Student: The target is a DUF6933 domain-containing protein from an unclassified Lactobacillus: MIIYATKQTFERYKIVEPQNLSDPIKRELAEQTVQQEATDSLPEWGAKIFYFDRRKCLQLSNFASKFTLFLFDIKLADMDDLGSFIVTYLLRLYDGDTKMLAALHKMFEASPVVVFDRLKNRNVIATLNFAQREVVDEKYDLYDFFEGNVLNTLKINRFVNFRRLVTIKLNDKRKYIYPGERFRELLVERYR
The starting binder is a nanobody, numbered sequentially along its chain: QVQLVESGGGLVQAGGSLRLSCAASGRASSIRAMGWFRQAPGKEREFVAAIFRAQGFTYYADSVKGRFTISRDNAKNTVYLQMNSLKPEDTAVYYCAAGGSSLALVGSGGYSYWGQGTQVTVSS

Modelled complex:
């Protein structure tokens, strides 16, 4: 899994590019992962930092489907464990969906390492910014997802992917989709 | 850097219960997930259950949901598998596994550390 992160995300989370990793085994594996996956948008993700309730948070958006995880209160130390956050949310969001869970299992085994690189494509940056502005800043009130003193982050991510329509361009036509359904469609087809 | 030692296997009658333990030692603070896998003779190793450290999230194979419970004692770095309502098809070698930042935490490929296995035999 390749995660292309914005400049601010690299700086605030102190992310290290693949070629600059100090462990030579990790460096070689990360560089190979980038080379093998760079031509396939399905394993490609964008990452953008945001702030909510005065805490650092991380948006992760899949390029192929616009499927998006909003991860809340992500500390520097959590970056070493980001894979656990991704797996946990994906398994919970698709719980009870046997075909999708099988496809997720295959995807995790085919691309078992999270690798960060710099996001440079301005169109992708703009897409991340629009989704973040709509969900975090303008259209929805994330404070409505508090249950007492605990933010229901699973409910947020379920809403974003299964109840919020987004526009994609397919065959030069605009189409409205739910990102969670599109992501499922793509993965189940890839790993059938 | 992490060593896993399973215990609690044995012979039990169908409908009975067993509790498996897996003690982690060494760099146990680096473990983000622990899980149980099993392998019956002539079959591939299959996922049974996992527990994630930071979130307390548990995940079970469909074949064991409602009968097996995974739990963790963080003070001892020990994971337990409580197996109730055992069936003859639960007969297998049970392996404890531990993993970190890999995405493959529900598949065998996400676990870097493995125990030697403990035999569970369920008689009819």
């Amino acid at each position: 899994m390749i995660i292309y992160a914005t400049k601010q995300t690299f700086e605030r989370y102190k992310i290290v590019e693949p070629q600059n990793l100090s462990d030579p085994i990790k460096r070689e594996l990360a560089e190979q992962t980038v080379q093998q996956e760079a031509t396939d948008s399905l394993p490609e993700w964008g990452a953008k930092i945001f702030y909510f309730d005065r805490r650092k948070c991380l948006q992760l958006s899949n390029f192929a489907s616009k499927f998006t995880l909003f991860l809340f209160d992500i500390k520097l130390a959590d970056m070493d464990d980001l894979g656990s956050f991704i797996v946990t949310y994906l398994l919970r969001l698709y719980d009870g969906d046997t075909k999708m869970l099988a496809a997720l299992h295959k995807m995790f085994e085919a691309s078992p390492v999270v690798v960060f690189d710099r996001l440079k494509n301005r169109n992708v940056i703009a897409t991340l910014n629009f989704a973040q502005r709509e969900v975090v800043d303008e259209k929805y009130d994330l404070y409505d997802f508090f249950e007492g003193n605990v933010l229901n982050t699973l409910k947020i991510n379920r809403f974003v992917n299964f109840r919020r329509l987004v526009t994609i361009k397919l065959n030069d036509k605009r189409k409205y989709i739910y990102p969670g359904e599109r992501f499922r469609e793509l993965l189940v087809e890839r790993y059938r | 850097q992490v060593q896993l030692v399973e215990s609690g296997g044995g012979l039990v009658q169908a409908g009975g219960s067993l509790r498996l333990s897996c003690a982690a030692s060494g760099r146990a603070s680096s473990i983000r997930a622990m899980g149980w896998f099993r392998q019956a003779p002539g079959k591939e190793r299959e996922f049974v259950a996992a527990i994630f450290r930071a979130q307390g999230f548990t995940y079970y194979a469909d074949s064991v949901k409602g009968r097996f419970t995974i739990s963790r004692d963080n003070a001892k770095n020990t994971v337990y598998l409580q197996m109730n309502s055992l069936k003859p098809e639960d007969t297998a070698v049970y392996y404890c596994a531990a993993g970190g930042s890999s995405l493959a935490l529900v598949g065998s490929g996400g676990y870097s550390y493995w125990g030697q296995g403990t035999q569970v035999t369920v008689s009819s």
How does it sit?

Tutor: All structures and binding outcomes here are computed rather than measured. The binder lies against a largely helical patch. In CDR3, Leu103 nestles among target residues including Met1, Val87, Phe108 and Val114, Ala104 touches Phe108, and Ser102 hydrogen-bonds to Pro112's backbone. In CDR2, Phe57 rests on the target's Thr88 and Tyr59 on Leu91. CDR1's Arg32 meets the target's Asp81, and framework Lys65 forms a salt bridge with Asp95.

Student: Is swapping the binder's glycine 109 to isoleucine an upgrade or a downgrade?

Tutor: Neither; it is a predicted sideways move. Gly109, in CDR3, grazes the target's Glu109. Isoleucine packs against it, and the binder's Ala54 gains contact with Ser84, but these additions seem to count for little. Glycine stays.

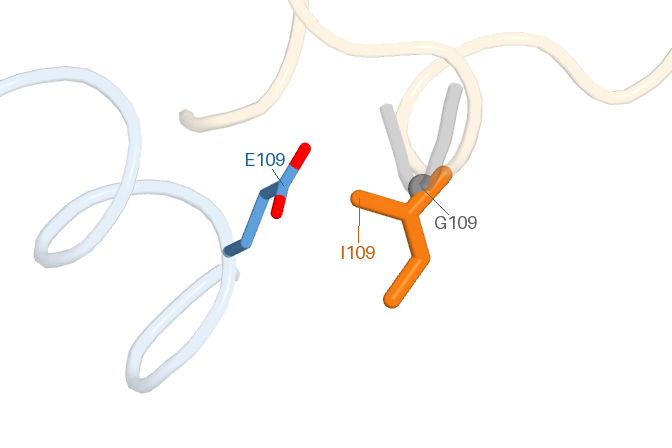
Glycine 109 to isoleucine beside the target's Glu109, with the old side chain gray, the new one orange and target residues blue. Throughout, dashed lines are the polar contacts of just the one model drawn; the discussion ignores those that don't recur across predictions.

Student: So if I swap phenylalanine 52 to asparagine, does predicted binding go down?

Tutor: Yes, it drops. Phe52, in CDR2, lightly brushes the target's Ser84, Val87 and Thr88, and the variant has no reliable pose. A polar amide may be a poor neighbour for this partly nonpolar surface.

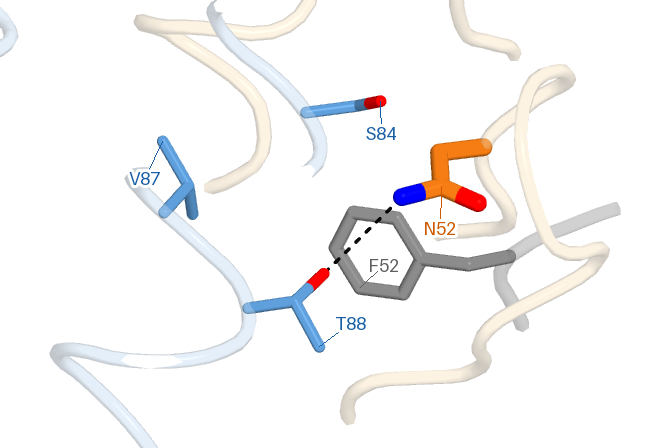
Phenylalanine 52 to asparagine, with the target's Ser84, Val87 and Thr88.

Student: Verdict on serine 102 to threonine?

Tutor: Detrimental, by prediction. Threonine keeps a hydroxyl that could replace serine's bond to the target's Pro112, yet the variant cannot be placed with confidence. Its extra methyl may crowd the loop.

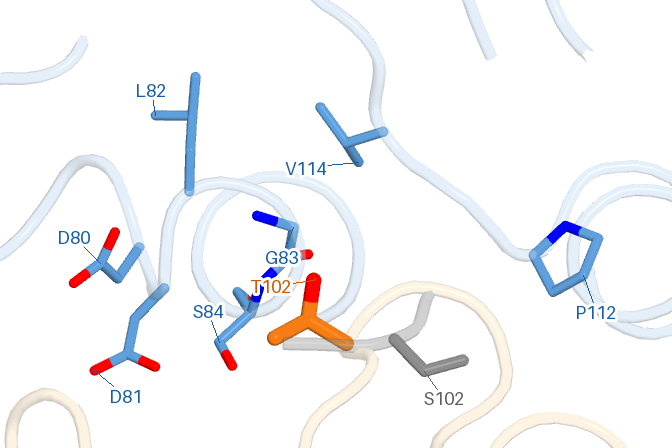
Serine 102 to threonine, with target residues including Gly83, Pro112 and Val114.

Student: Could serine 102 to valine give a tighter hold?

Tutor: No, a looser hold is predicted, again with an uncertain pose. Valine has no hydroxyl to offer Pro112, and it branches next to the backbone as threonine does. That shared shape may be the problem, so serine remains.

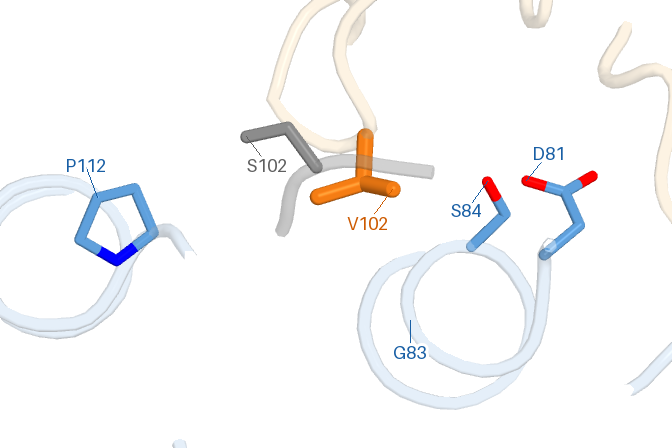
Serine 102 to valine, with the target's Asp81, Gly83, Ser84 and Pro112.

Student: Does tyrosine 59 to aspartate impair binding?

Tutor: Yes, predicted binding is impaired. The tyrosine ring covers the target's Leu91, whereas the aspartate variant finds no convincing pose. A short, charged side chain probably cannot replace that hydrophobic packing.

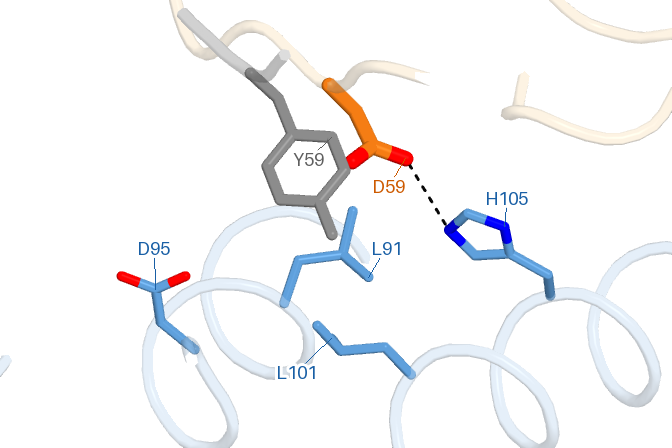
Tyrosine 59 to aspartate, with the target's Leu91, Asp95, Leu101 and His105.

Student: Is serine 101 to asparagine an upgrade or a downgrade?

Tutor: A large predicted upgrade. Ser101, in CDR3, hardly reaches the target's Asp80 and Asp81. Asparagine packs against both and hydrogen-bonds to the backbone of Asp80 and Gly83. Its longer reach and amide group seem well suited to these exposed backbone atoms. This becomes the best design so far.

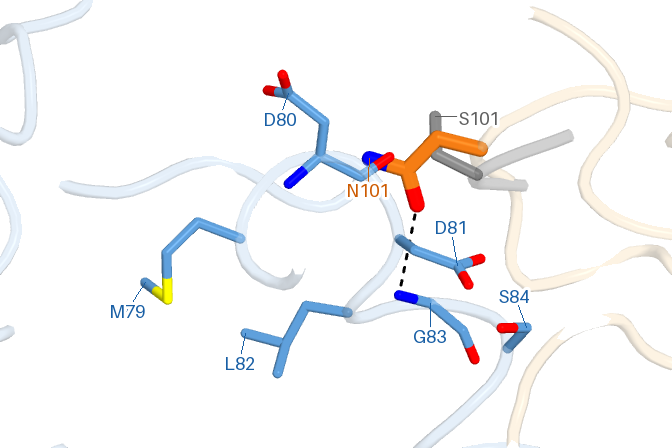
Serine 101 to asparagine, with the target's stretch from Met79 to Ser84.

Student: With Asn101 in place, if I swap phenylalanine 52 to asparagine, does binding go down?

Tutor: Yes, it drops steeply in the prediction. Phe52 now packs against the target's Val87 and Thr88, while asparagine again leaves the pose unresolved. Both backgrounds suggest this spot prefers a nonpolar side chain.

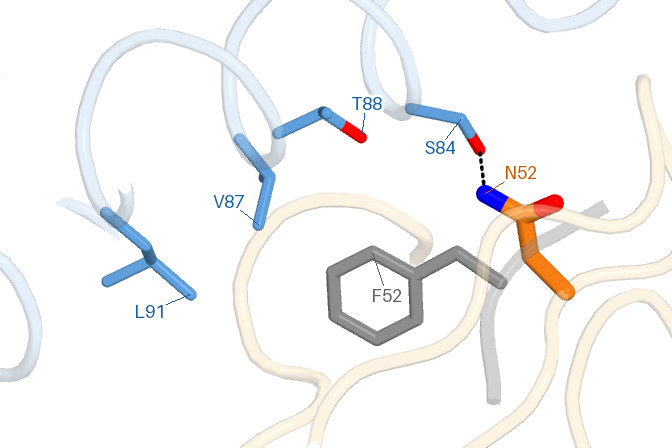
Phenylalanine 52 to asparagine, with the target's Ser84, Val87, Thr88 and Leu91.

Student: Verdict on phenylalanine 57 to glutamate?

Tutor: Predicted to be strongly detrimental. Phe57 lies against the target's Thr88 and Arg92. Glutamate could in principle pair with that arginine, but no trustworthy pose emerges. A nonpolar face probably serves better here than an opposite charge.

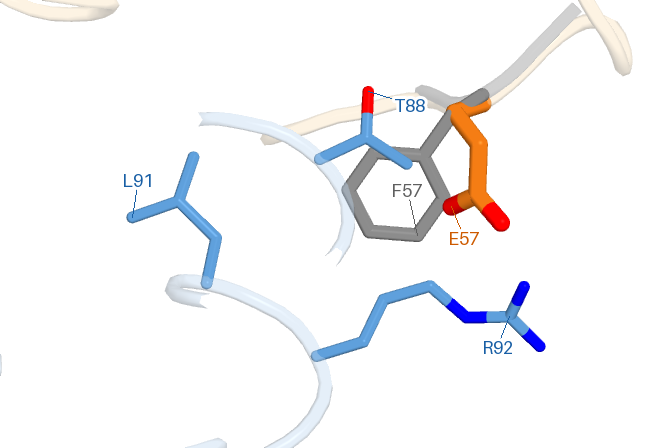
Phenylalanine 57 to glutamate, overlaid on the earlier pose, with the target's Thr88, Leu91 and Arg92.

Student: Could phenylalanine 52 to isoleucine give a tighter hold?

Tutor: Yes, a tighter hold is predicted. Packing moves from the target's Val87 and Thr88 to Ser84 and Val87, and the binder's Gln55 picks up Thr88. In exchange, Ala54 leaves the target's Phe85, and Asn101 loses its packing on Asp80 and its bond to Gly83. Isoleucine stays hydrophobic, unlike asparagine, and may fit more compactly than the ring. The best design so far now carries Ile52 and Asn101.

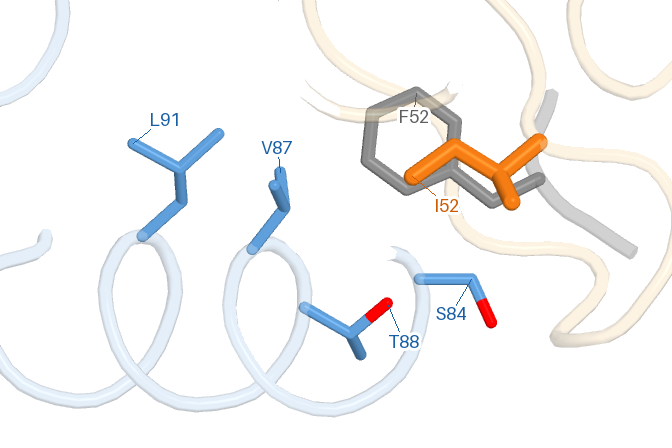
Phenylalanine 52 to isoleucine, with the target's Ser84, Val87, Thr88 and Leu91.

Student: Does glycine 107 to phenylalanine impair binding?

Tutor: Yes, predicted binding is badly impaired. Gly107, in CDR3, only skims the target's Glu109, and with phenylalanine the pose becomes doubtful. The loop may need glycine's small size or its backbone freedom.

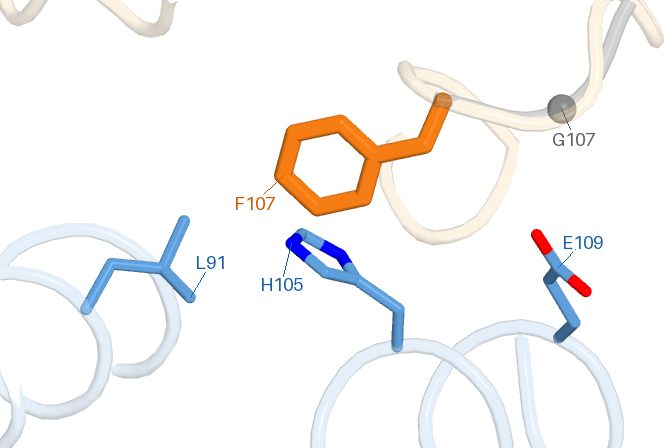
Glycine 107 to phenylalanine, overlaid on the earlier pose, with the target's Leu91, His105 and Glu109.

Student: Is leucine 103 to isoleucine an upgrade or a downgrade?

Tutor: A large predicted downgrade. Leu103 fills a pocket lined by the target's Met1, Gly83, Val87, Phe108, Pro112 and Val114, and the isoleucine variant has no dependable pose. Isoleucine is equally large and hydrophobic but branches earlier, which suggests the pocket selects for shape.

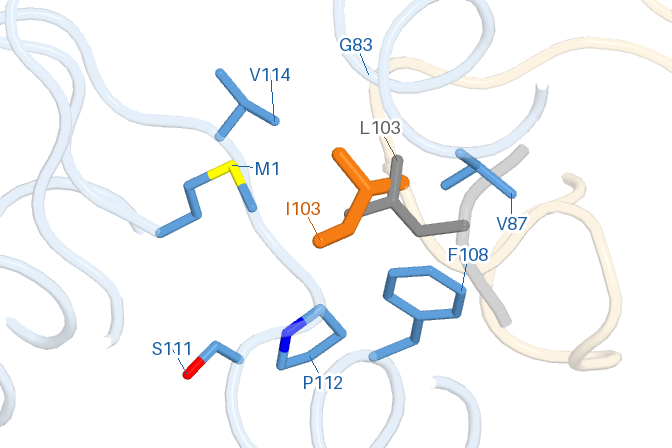
Leucine 103 to isoleucine, with target residues including Met1, Val87, Phe108 and Val114.

Student: So if I swap the binder's valine 106 to tryptophan, does binding go down?

Tutor: Yes, it is predicted to fall sharply. Val106, in CDR3, rests on the target's His105. Tryptophan keeps that contact, adds Phe108 and hydrogen-bonds to the target's Glu109. However, the binder's Ile52 loses Val87 and Gln55 loses Thr88. The bulky ring may make its local gains by easing CDR2 off the helix.

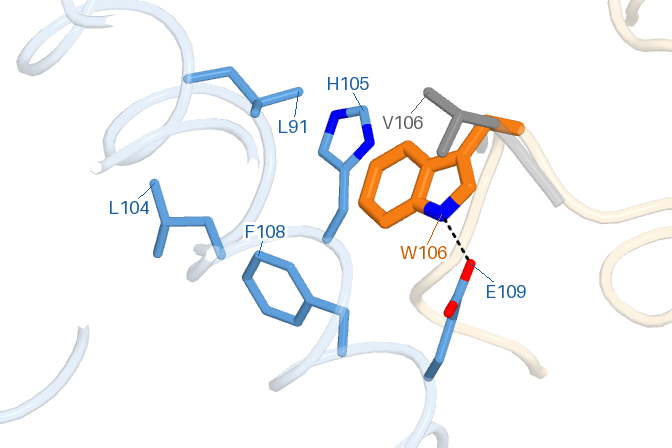
Valine 106 to tryptophan, with target residues including His105, Phe108 and Glu109.

Student: Verdict on glycine 107 to valine?

Tutor: Strongly detrimental in the prediction. The pose shifts: where glycine skims the target's Glu109, valine touches Pro112, and the binder's Ala104 forms a backbone hydrogen bond with that proline. Meanwhile CDR2 suffers, as Gln55 leaves Phe85, Phe57 leaves Thr88, and Tyr59 loses its hydrogen bond to His105. As with phenylalanine, adding a side chain here seems to disturb how the binder sits.

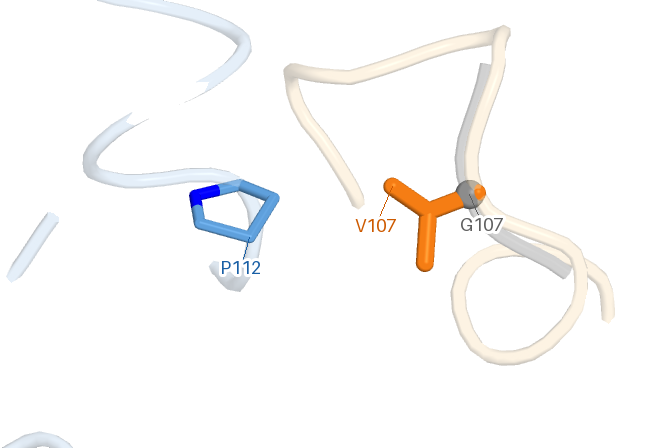
Glycine 107 to valine, with the old binder overlaid on the new pose and the target's Pro112.

Student: Could phenylalanine 57 to tyrosine give a tighter hold?

Tutor: No, a much looser hold is predicted. Phe57 packs against the target's Thr88, Leu91 and Arg92, yet one added hydroxyl leaves the variant without a credible pose. The contacts do not show why. Together with glutamate, it suggests that polar groups are unwelcome here.

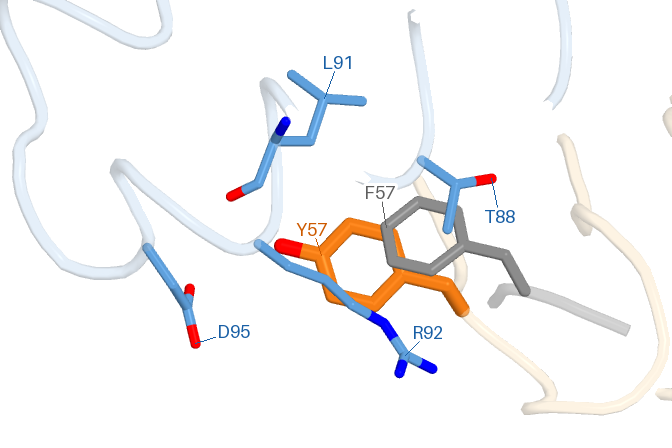
Phenylalanine 57 to tyrosine, with the target's Thr88, Leu91, Arg92 and Asp95.

Student: Does the binder's leucine 105 to glutamine impair binding?

Tutor: Yes, predicted binding is severely impaired, and the placement is uncertain. Leu105, in CDR3, only brushes the target's Val87 and Leu91, so direct contacts hardly explain the loss. It may support the loop's shape or shield nearby hydrophobic surface.

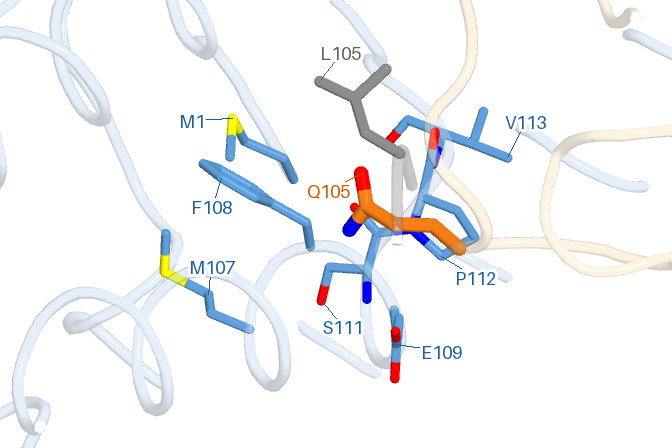
Leucine 105 to glutamine, overlaid on the earlier pose, with target residues including Met1, Phe108, Glu109 and Pro112.

Student: Which design comes out best overall?

Tutor: The one combining serine 101 to asparagine with phenylalanine 52 to isoleucine. It is predicted to bind far better than the start, with a confidently modelled interface: QVQLVESGGGLVQAGGSLRLSCAASGRASSIRAMGWFRQAPGKEREFVAAIIRAQGFTYYADSVKGRFTISRDNAKNTVYLQMNSLKPEDTAVYYCAAGGNSLALVGSGGYSYWGQGTQVTVSS

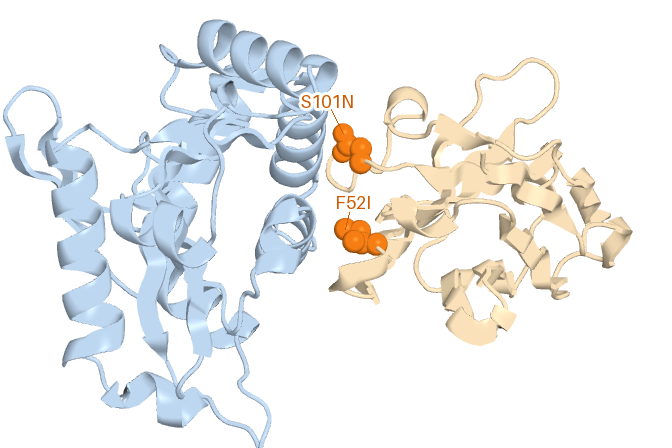
The final complex, with the target pale blue, the binder pale orange and the side chains that differ from the start as orange spheres.

Student: What does this target want from a binder?

Tutor: The predictions favor a hydrophobic centre with a precise fit. The binder's Leu103 fills the pocket around Met1, Val87 and Phe108, while Ile52, Phe57 and Tyr59 cover the target's helix from Ser84 to Arg92. That means leucine at 103, a compact nonpolar side chain at 52, an unmodified phenyl ring at 57, and tyrosine at 59, which also hydrogen-bonds to His105. At the edges, the binder's Arg32 and Lys65 pair with Asp81 and Asp95, though no variant tests them.

In CDR3, the predictions also favor asparagine at 101, serine at 102 and leucine at 105, although none is a prominent contact in the final model. They argue against polar swaps at 52, 57 and 105, aspartate at 59, early branching at 102 and 103, tryptophan at 106 and added bulk at 107. Be wary, too, of new CDR3 contacts that cost CDR2 its place on the helix.